Biochemist: An arginine flanked by glutamates stands out on a helix of our target, a thioredoxin-like fold domain-containing protein from Gammaproteobacteria. The binder is an antibody Fv, numbered sequentially along each chain.

Target: MQVQLLVTHTDFCIHNLERELDNVGIQYQIDYIEDNPKQVNAYHIRHSPNIFIQGKLIFRYQPSPAELKILLEKESLYQG

Starting binder: VH: QVQLQESGAELVRPGASVKLSCKASGYTFTDNAMNWVKQRPGQGLEWIGNIIPLLGIINYNQKFKDKATLTVDKSSNTAYIQLSSPTSEDSAVYYCTRTDDGLNYWGQGTTLTVSA VL: DIQLTQSPALMSASPGEKVTMTCSASSSIHRVYWYQQKPRSSPKPWIYLTSSLASGVPARFSGSGSGTSYSLTISSMEAEDAATYYCQQLNSYPYTFGGGTKLELK

A model of the two together, with the target as the first chain:
Amino acid sequence: MQVQLLVTHTDFCIHNLERELDNVGIQYQIDYIEDNPKQVNAYHIRHSPNIFIQGKLIFRYQPSPAELKILLEKESLYQG
Amino acid sequence: QVQLQESGAELVRPGASVKLSCKASGYTFTDNAMNWVKQRPGQGLEWIGNIIPLLGIINYNQKFKDKATLTVDKSSNTAYIQLSSPTSEDSAVYYCTRTDDGLNYWGQGTTLTVSA
Amino acid sequence: DIQLTQSPALMSASPGEKVTMTCSASSSIHRVYWYQQKPRSSPKPWIYLTSSLASGVPARFSGSGSGTSYSLTISSMEAEDAATYYCQQLNSYPYTFGGGTKLELK
């Protein structure tokens, strides 16, 4: 499963999101909005954080732990 | 209260497959990855792999891919490690450990001794 | 695989001395985790997310670092701090450990 966190350098809440993903066991990549203008323009990114799962933009905000787990499980089934 | 209860010490002959268990309680089993860690006497810690119970995904350290088989039984909240064709290099303490801000909850460890 | 190199492998300190040990990563990571282990015991969580102390860890411990360079510091050595300390990364699989720093009371 491919997970990308697209965030600002100043998003101090990213540590909580990282902890939730680590606890579940999900690998993820952190990319910065400031460094990715093409992706920002293509997806009309205006806020932080943004979570892409398997290349799809799933959250434009910080999800709750429950929301994240439900979506991870759902996206895993699509890959299977 | 989170508890990880590992199976008892094992003495096995070379080549005789062995399966160690780790029963979890005190939390929702699918919330966290379960890891296995090896430590030989007087040596450091080696991460063997983990199971992601939420997704049914198993991740192996490549070093252990042909040695260890990780499984889980969700109905009993129990994780297992099976070691194939054990040798003296497999004599070690095996820990199960739950990810929660690092490897935050550890079982007591199971000592495996592979006889010469 | 991300290699973690801990330095020194072995060190001694007298009571009251400042102790610093390091954990270097072969490529950039976002944070490190530290564990304390005493003989015949399971490793104990000690520092998480680079700088946060685990429950029950004395305030004389601190962690810092970023990128490829991380450290654990004891501001004033106590006899009970003699142990082996391991760092670990959870940035990518395999979740590698450092080789450990054994800290002895001098």

Structural biologist: All the structures and outcomes here come from prediction, not experiment. Binder residues carry VH or VL, and the rest are the target's. Each design is compared with the parent sequence, the best so far.

Biochemist: How would you characterise VL His30Asn, in CDR-L1?

Structural biologist: Predicted binding is essentially unchanged. The starting antibody has no reliable placement on the target, so there are no old contacts to compare. The new amide hydrogen-bonds to Glu18, without evident benefit, and VL His30 stays.

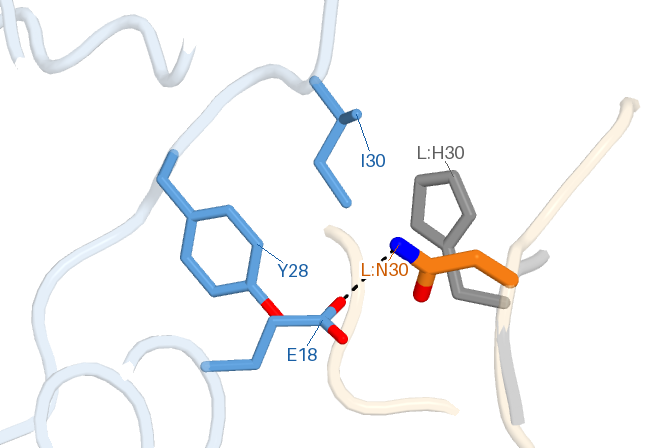
VL His30Asn near target Glu18, Tyr28 and Ile30, with the old side chain gray, the new one orange and target residues blue. Here and below, any dashes link polar atoms that lie close in one sampled model; the discussion ignores those that don't recur across predictions.

Biochemist: Good or bad for binding: VH Ala33Gln, in CDR-H1?

Structural biologist: Good, by prediction. The previously uncertain complex now has a defined pose. VH Gln33 hydrogen-bonds to the backbone of Asp22, pairs backbone to backbone with Asn23, and rests against Val24 and Gly25. Glutamine probably anchors this helix end with a reach and polarity that alanine lacks. It joins the parent sequence.

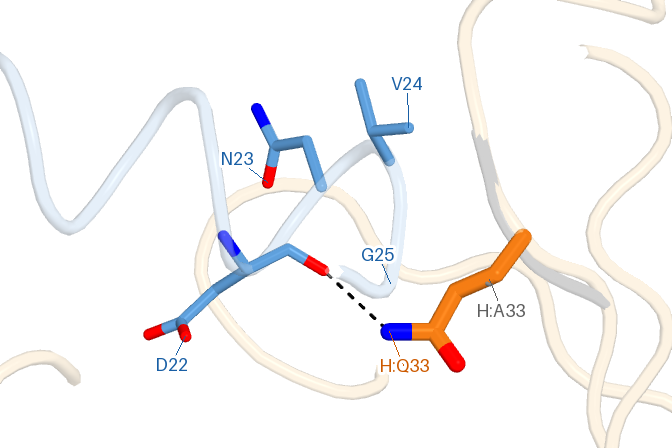
VH Ala33Gln beside target Asp22, Asn23, Val24 and Gly25.

Biochemist: Does VH Leu54Ala, in CDR-H2, help, hurt or neither?

Structural biologist: It hurts predicted binding. Leucine nestles against Val24, Lys69 and Glu73, whose long side chains offer hydrocarbon as well as charge. Alanine only grazes Glu73, presumably leaving that space underfilled, and VL Leu49 also loses Arg19. Leucine stays.

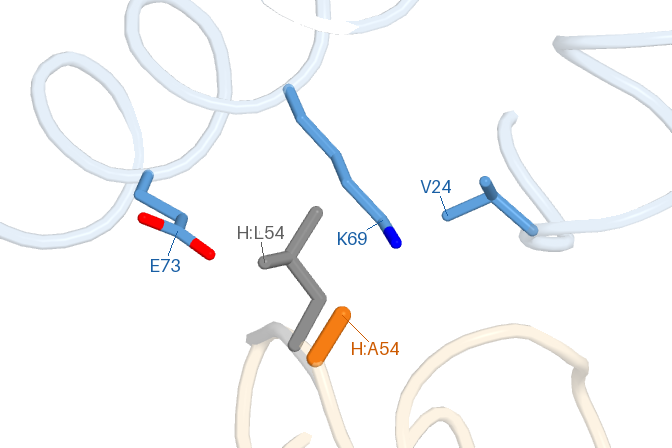
VH Leu54Ala with target Val24, Lys69 and Glu73.

Biochemist: What is the outcome of VH Leu54Tyr?

Structural biologist: Impaired binding is predicted. Leucine's contacts give way to a complex that cannot be placed reliably. The rigid ring may be too bulky between these helices, so leucine remains.

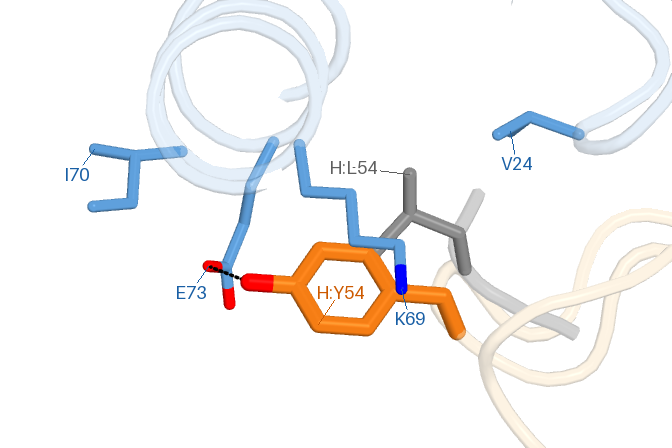
VH Leu54Tyr near target Val24, Lys69, Ile70 and Glu73.

Biochemist: Is VH Asn32Arg, in CDR-H1, good or bad?

Structural biologist: Neither, in the model. Asparagine brushes Asn23, whereas arginine lies against it and forms a salt bridge with Glu20. VH Leu55 gains Ser76, but VH Leu54 loses Val24, VH Asp100 its hydrogen bond to Asn23, and VH Asp101 its packing against Arg19. The gains and losses may cancel, and the swap is dropped.

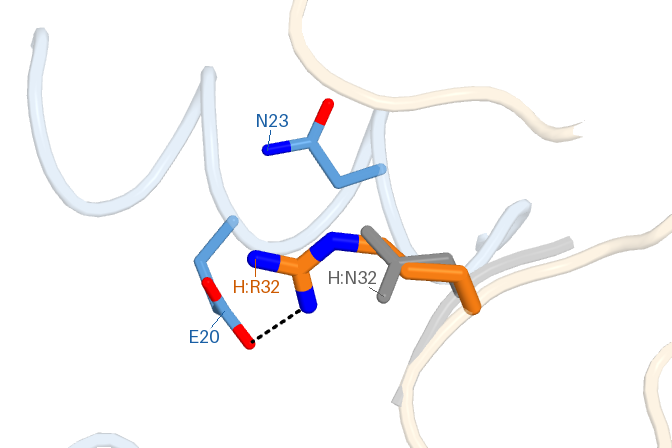
VH Asn32Arg beside target Glu20 and Asn23.

Biochemist: How would you rate VH Asn32Asp?

Structural biologist: Neutral for predicted binding. Aspartate sits more snugly against Asn23 than asparagine does. With either charge tolerated, this position seems undemanding, and the parent sequence stands.

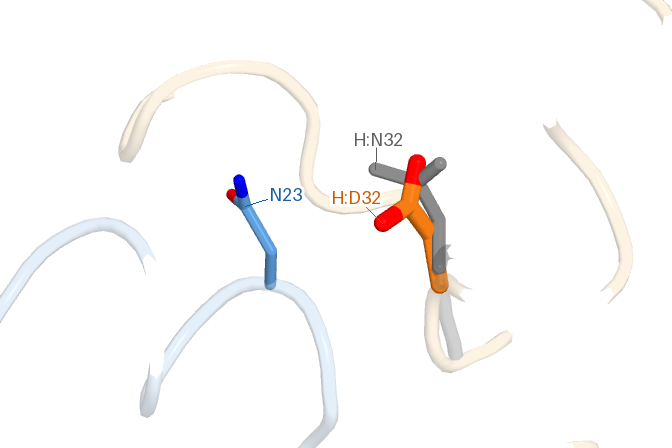
VH Asn32Asp beside target Asn23.

Biochemist: Characterise VL Arg31Tyr, in CDR-L1.

Structural biologist: Modelled binding is severely impaired. Arginine forms salt bridges with Glu18 and Asp22, and both hydrogen-bonds to and leans on Tyr28. With tyrosine, no dependable pose emerges. That acidic helix face probably needs a positive partner, so arginine stays.

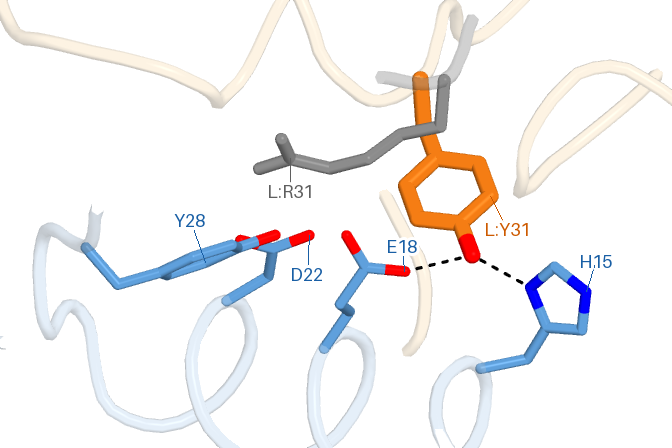
VL Arg31Tyr near target His15, Glu18, Asp22 and Tyr28.

Biochemist: Good or bad: VH Leu54Ile?

Structural biologist: Neither, as predicted. Isoleucine keeps Lys69 and Glu73 and trades Val24 for Leu72. Taken with alanine and tyrosine, this suggests a preference for a medium-sized aliphatic side chain. The parent sequence keeps leucine.

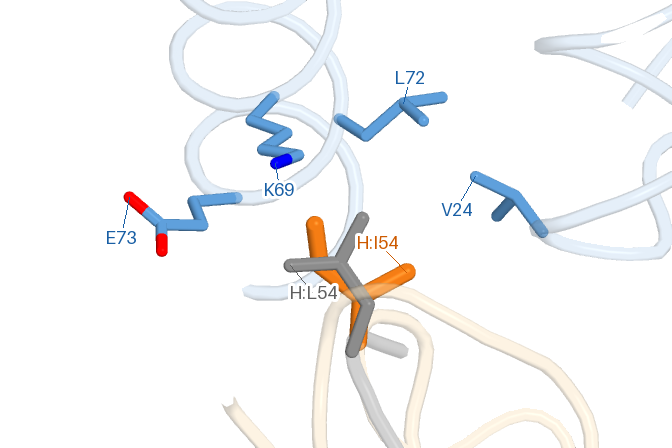
VH Leu54Ile among target Val24, Lys69, Leu72 and Glu73.

Biochemist: Rate VH Ile52Met in CDR-H2, together with VL Asn91Ser and VL Tyr95Ile in CDR-L3.

Structural biologist: They hurt predicted binding badly. In the parent sequence, VH Ile52 covers Val24 and Gly25, VL Asn91 skims Gln27, and VL Tyr95 skims Gly25 and Gln27. The new design has no trustworthy pose. The fit around that target loop may be disrupted, but no single swap can be blamed, and none is kept.

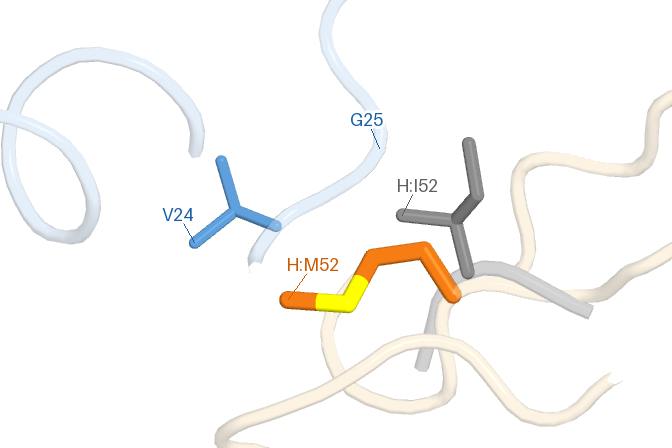
VH Ile52Met beside target Val24 and Gly25.

Biochemist: What happens with VL Asn91Ala alone?

Structural biologist: Predicted binding improves. Both residues make only glancing contact with Gln27. Elsewhere, VL Arg31 shifts its packing from Tyr28 to Glu18, and VL Leu49 loses His15. These contacts don't explain the gain, but alanine is carried forward.

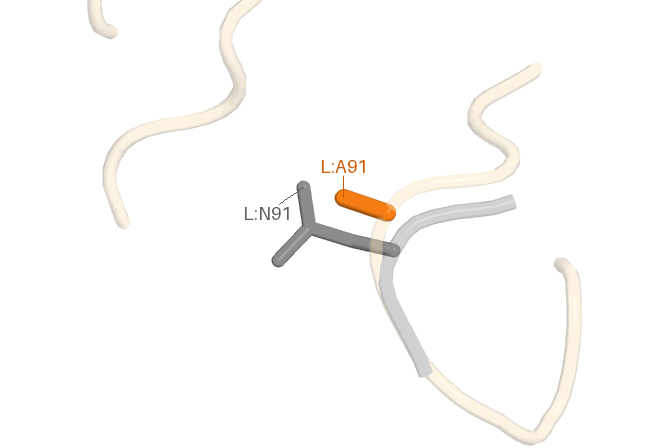
VL Asn91Ala, with no target residue close enough to be drawn.

Biochemist: Is VH Asp101Trp, in CDR-H3, good or bad?

Structural biologist: Good, the model says. Aspartate has a salt bridge with Arg19 and a backbone hydrogen bond to Asn23, while tryptophan spreads across His15, Asn16 and Arg19. VH Asn32 settles against Asn23, and VH Leu55 exchanges Ile26 for Val24 and Glu73. VL Arg31 gives up its Asp22 salt bridge and Tyr28 hydrogen bond. Broad coverage of the helix by the indole plausibly outweighs the lost polar bonds, and tryptophan enters the parent sequence.

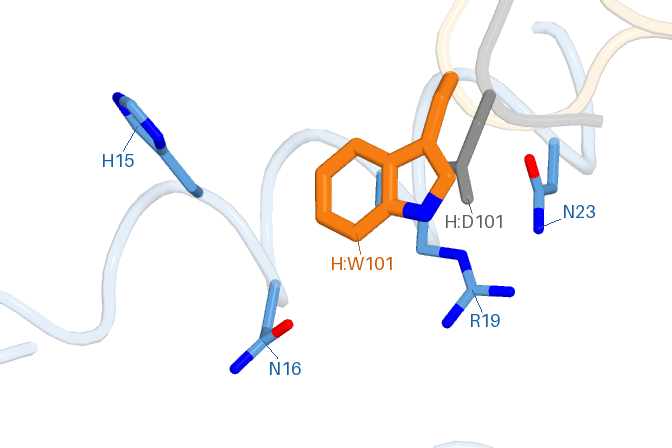
VH Asp101Trp with target His15, Asn16, Arg19 and Asn23.

Biochemist: Does VL Ser52Asn, in CDR-L2, help or hurt?

Structural biologist: It is predicted to be neutral. Both small polar residues just reach His15, as suits a position on the rim. Serine stays.

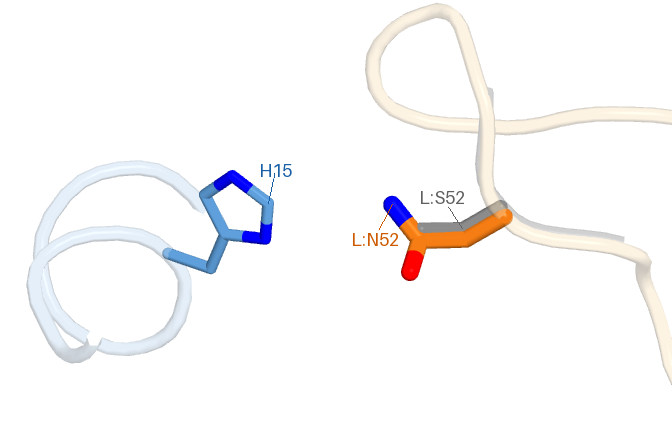
VL Ser52Asn near target His15.

Biochemist: How does VL Arg31Tyr fare in the current parent sequence?

Structural biologist: Predicted binding is again greatly impaired. Arginine lies along Glu18 and forms a salt bridge with it. Tyrosine contacts and hydrogen-bonds to both His15 and Glu18, but VL Tyr33 loses its hydrogen bond to Asp22, VL Leu49 loses Glu18, and VH Leu55 loses Val24. Neutral hydrogen bonds apparently cannot replace the charge pair, so arginine remains.

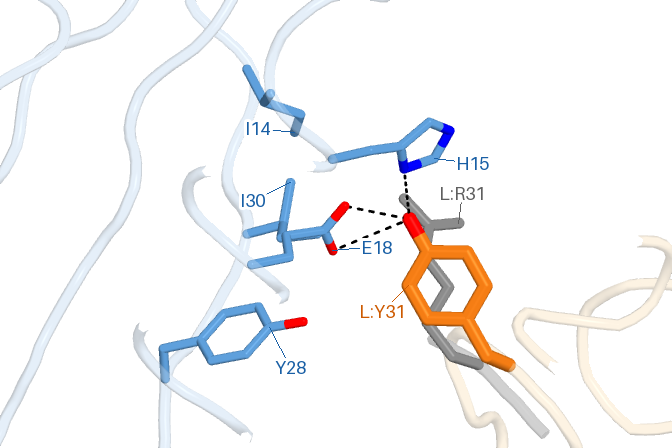
VL Arg31Tyr near target Ile14, His15, Glu18, Tyr28 and Ile30.

Biochemist: Good or bad: VH Pro53Leu in CDR-H2, with VH Thr99Pro and VH Asp100Tyr in CDR-H3?

Structural biologist: Good, by prediction. VH position 53 has no consistent target contact before or after. VH Pro99 extends threonine's contact with Asp22 to Asn23. VH Tyr100 lies against Arg19, replacing aspartate's salt bridge there and giving up its hydrogen bond and packing with Asn23. Meanwhile VH Asn32 loses Asn23, VH Leu55 loses Val24, and VL Leu49 loses Glu18. Proline may stiffen the loop, and aromatic rings pair well with arginine, but the credit belongs to the group. All three are carried forward.

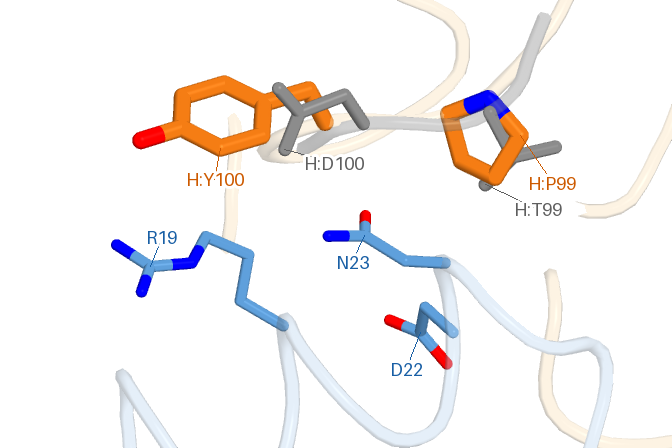
VH Asp100Tyr and VH Thr99Pro with target Arg19, Asp22 and Asn23.

Biochemist: How do you rate VL Tyr93Phe, in CDR-L3?

Structural biologist: Neutral in the model. Phenylalanine preserves the contact with Gln27 but loses tyrosine's hydrogen bond to the Gly25 backbone, so the hydroxyl seems dispensable. The parent sequence is unchanged.

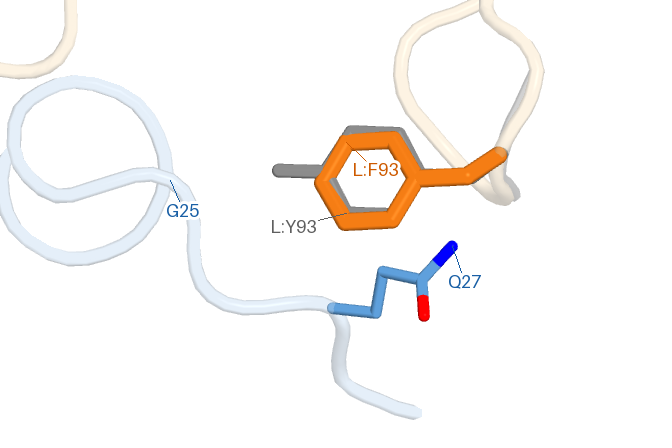
VL Tyr93Phe beside target Gly25 and Gln27.

Biochemist: Characterise VL His30Val and VL Arg31Lys in CDR-L1, with VL Ser92Val in CDR-L3.

Structural biologist: Predicted binding is impaired. Histidine rests against target Ile30 and hydrogen-bonds to its backbone, while valine only grazes it. Lysine keeps the Glu18 salt bridge and adds a hydrogen bond to Tyr28. VL Val92 turns serine's faint contact with Gln27 into a backbone hydrogen bond, and VL Tyr93 gains one there too, but VL Leu90 loses Asp22. The lost packing may matter, though these swaps cannot be separated. None is kept.

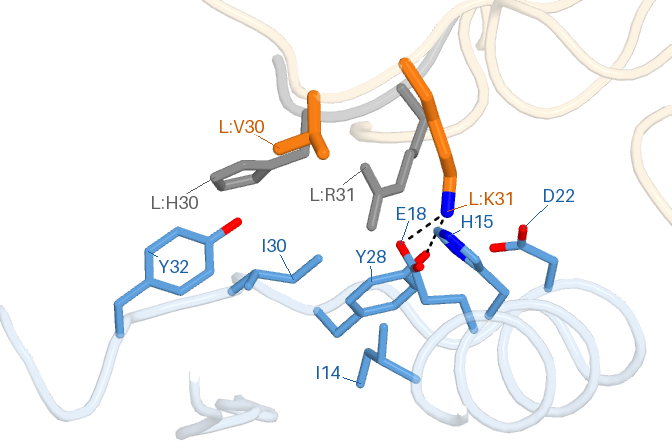
VL Arg31Lys and VL His30Val near target Ile14, His15, Glu18, Asp22, Tyr28, Ile30 and Tyr32.

Biochemist: Which design is best overall?

Structural biologist: The one combining VH Ala33Gln, Pro53Leu, Thr99Pro, Asp100Tyr and Asp101Trp with VL Asn91Ala. It is predicted to bind far better than the start, with a confidently modelled interface.

Final binder: VH: QVQLQESGAELVRPGASVKLSCKASGYTFTDNQMNWVKQRPGQGLEWIGNIILLLGIINYNQKFKDKATLTVDKSSNTAYIQLSSPTSEDSAVYYCTRPYWGLNYWGQGTTLTVSA VL: DIQLTQSPALMSASPGEKVTMTCSASSSIHRVYWYQQKPRSSPKPWIYLTSSLASGVPARFSGSGSGTSYSLTISSMEAEDAATYYCQQLASYPYTFGGGTKLELK

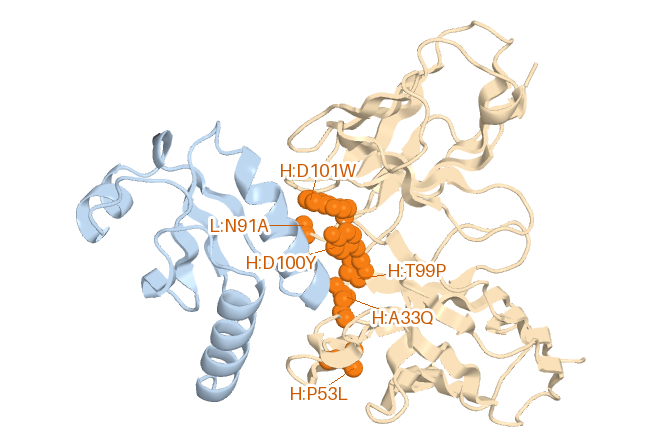
The whole final complex, with the target pale blue, the binder pale orange and the side chains that differ from the start as orange spheres.

Biochemist: So what does this target want from a binder?

Structural biologist: The predictions favor glutamine at VH 33 to grip the backbone around Asp22 and Asn23, and arginine at VL 31 facing Glu18. They favor tryptophan at VH 101 across His15, Asn16 and Arg19, with VH Pro99 and Tyr100 alongside, though those are supported only jointly with VH Leu53. VH 54 suits leucine or isoleucine against Lys69 and Glu73, and alanine outperforms asparagine at VL 91.

Around these, VH Ile52 covers Val24 and Gly25, VH Leu55 meets Glu73 and Ser76, and VH Asp31 pairs with Lys69. VL His30 holds target Ile30, VL Tyr33 and Leu90 meet Asp22, VL Leu49 meets His15, and either aromatic tried at VL 93 serves against Gln27.

The predictions argue against tyrosine at VL 31, and against alanine or tyrosine at VH 54. Avoid also assuming that an extra salt bridge or hydrogen bond is a gain, since it can cost contacts elsewhere.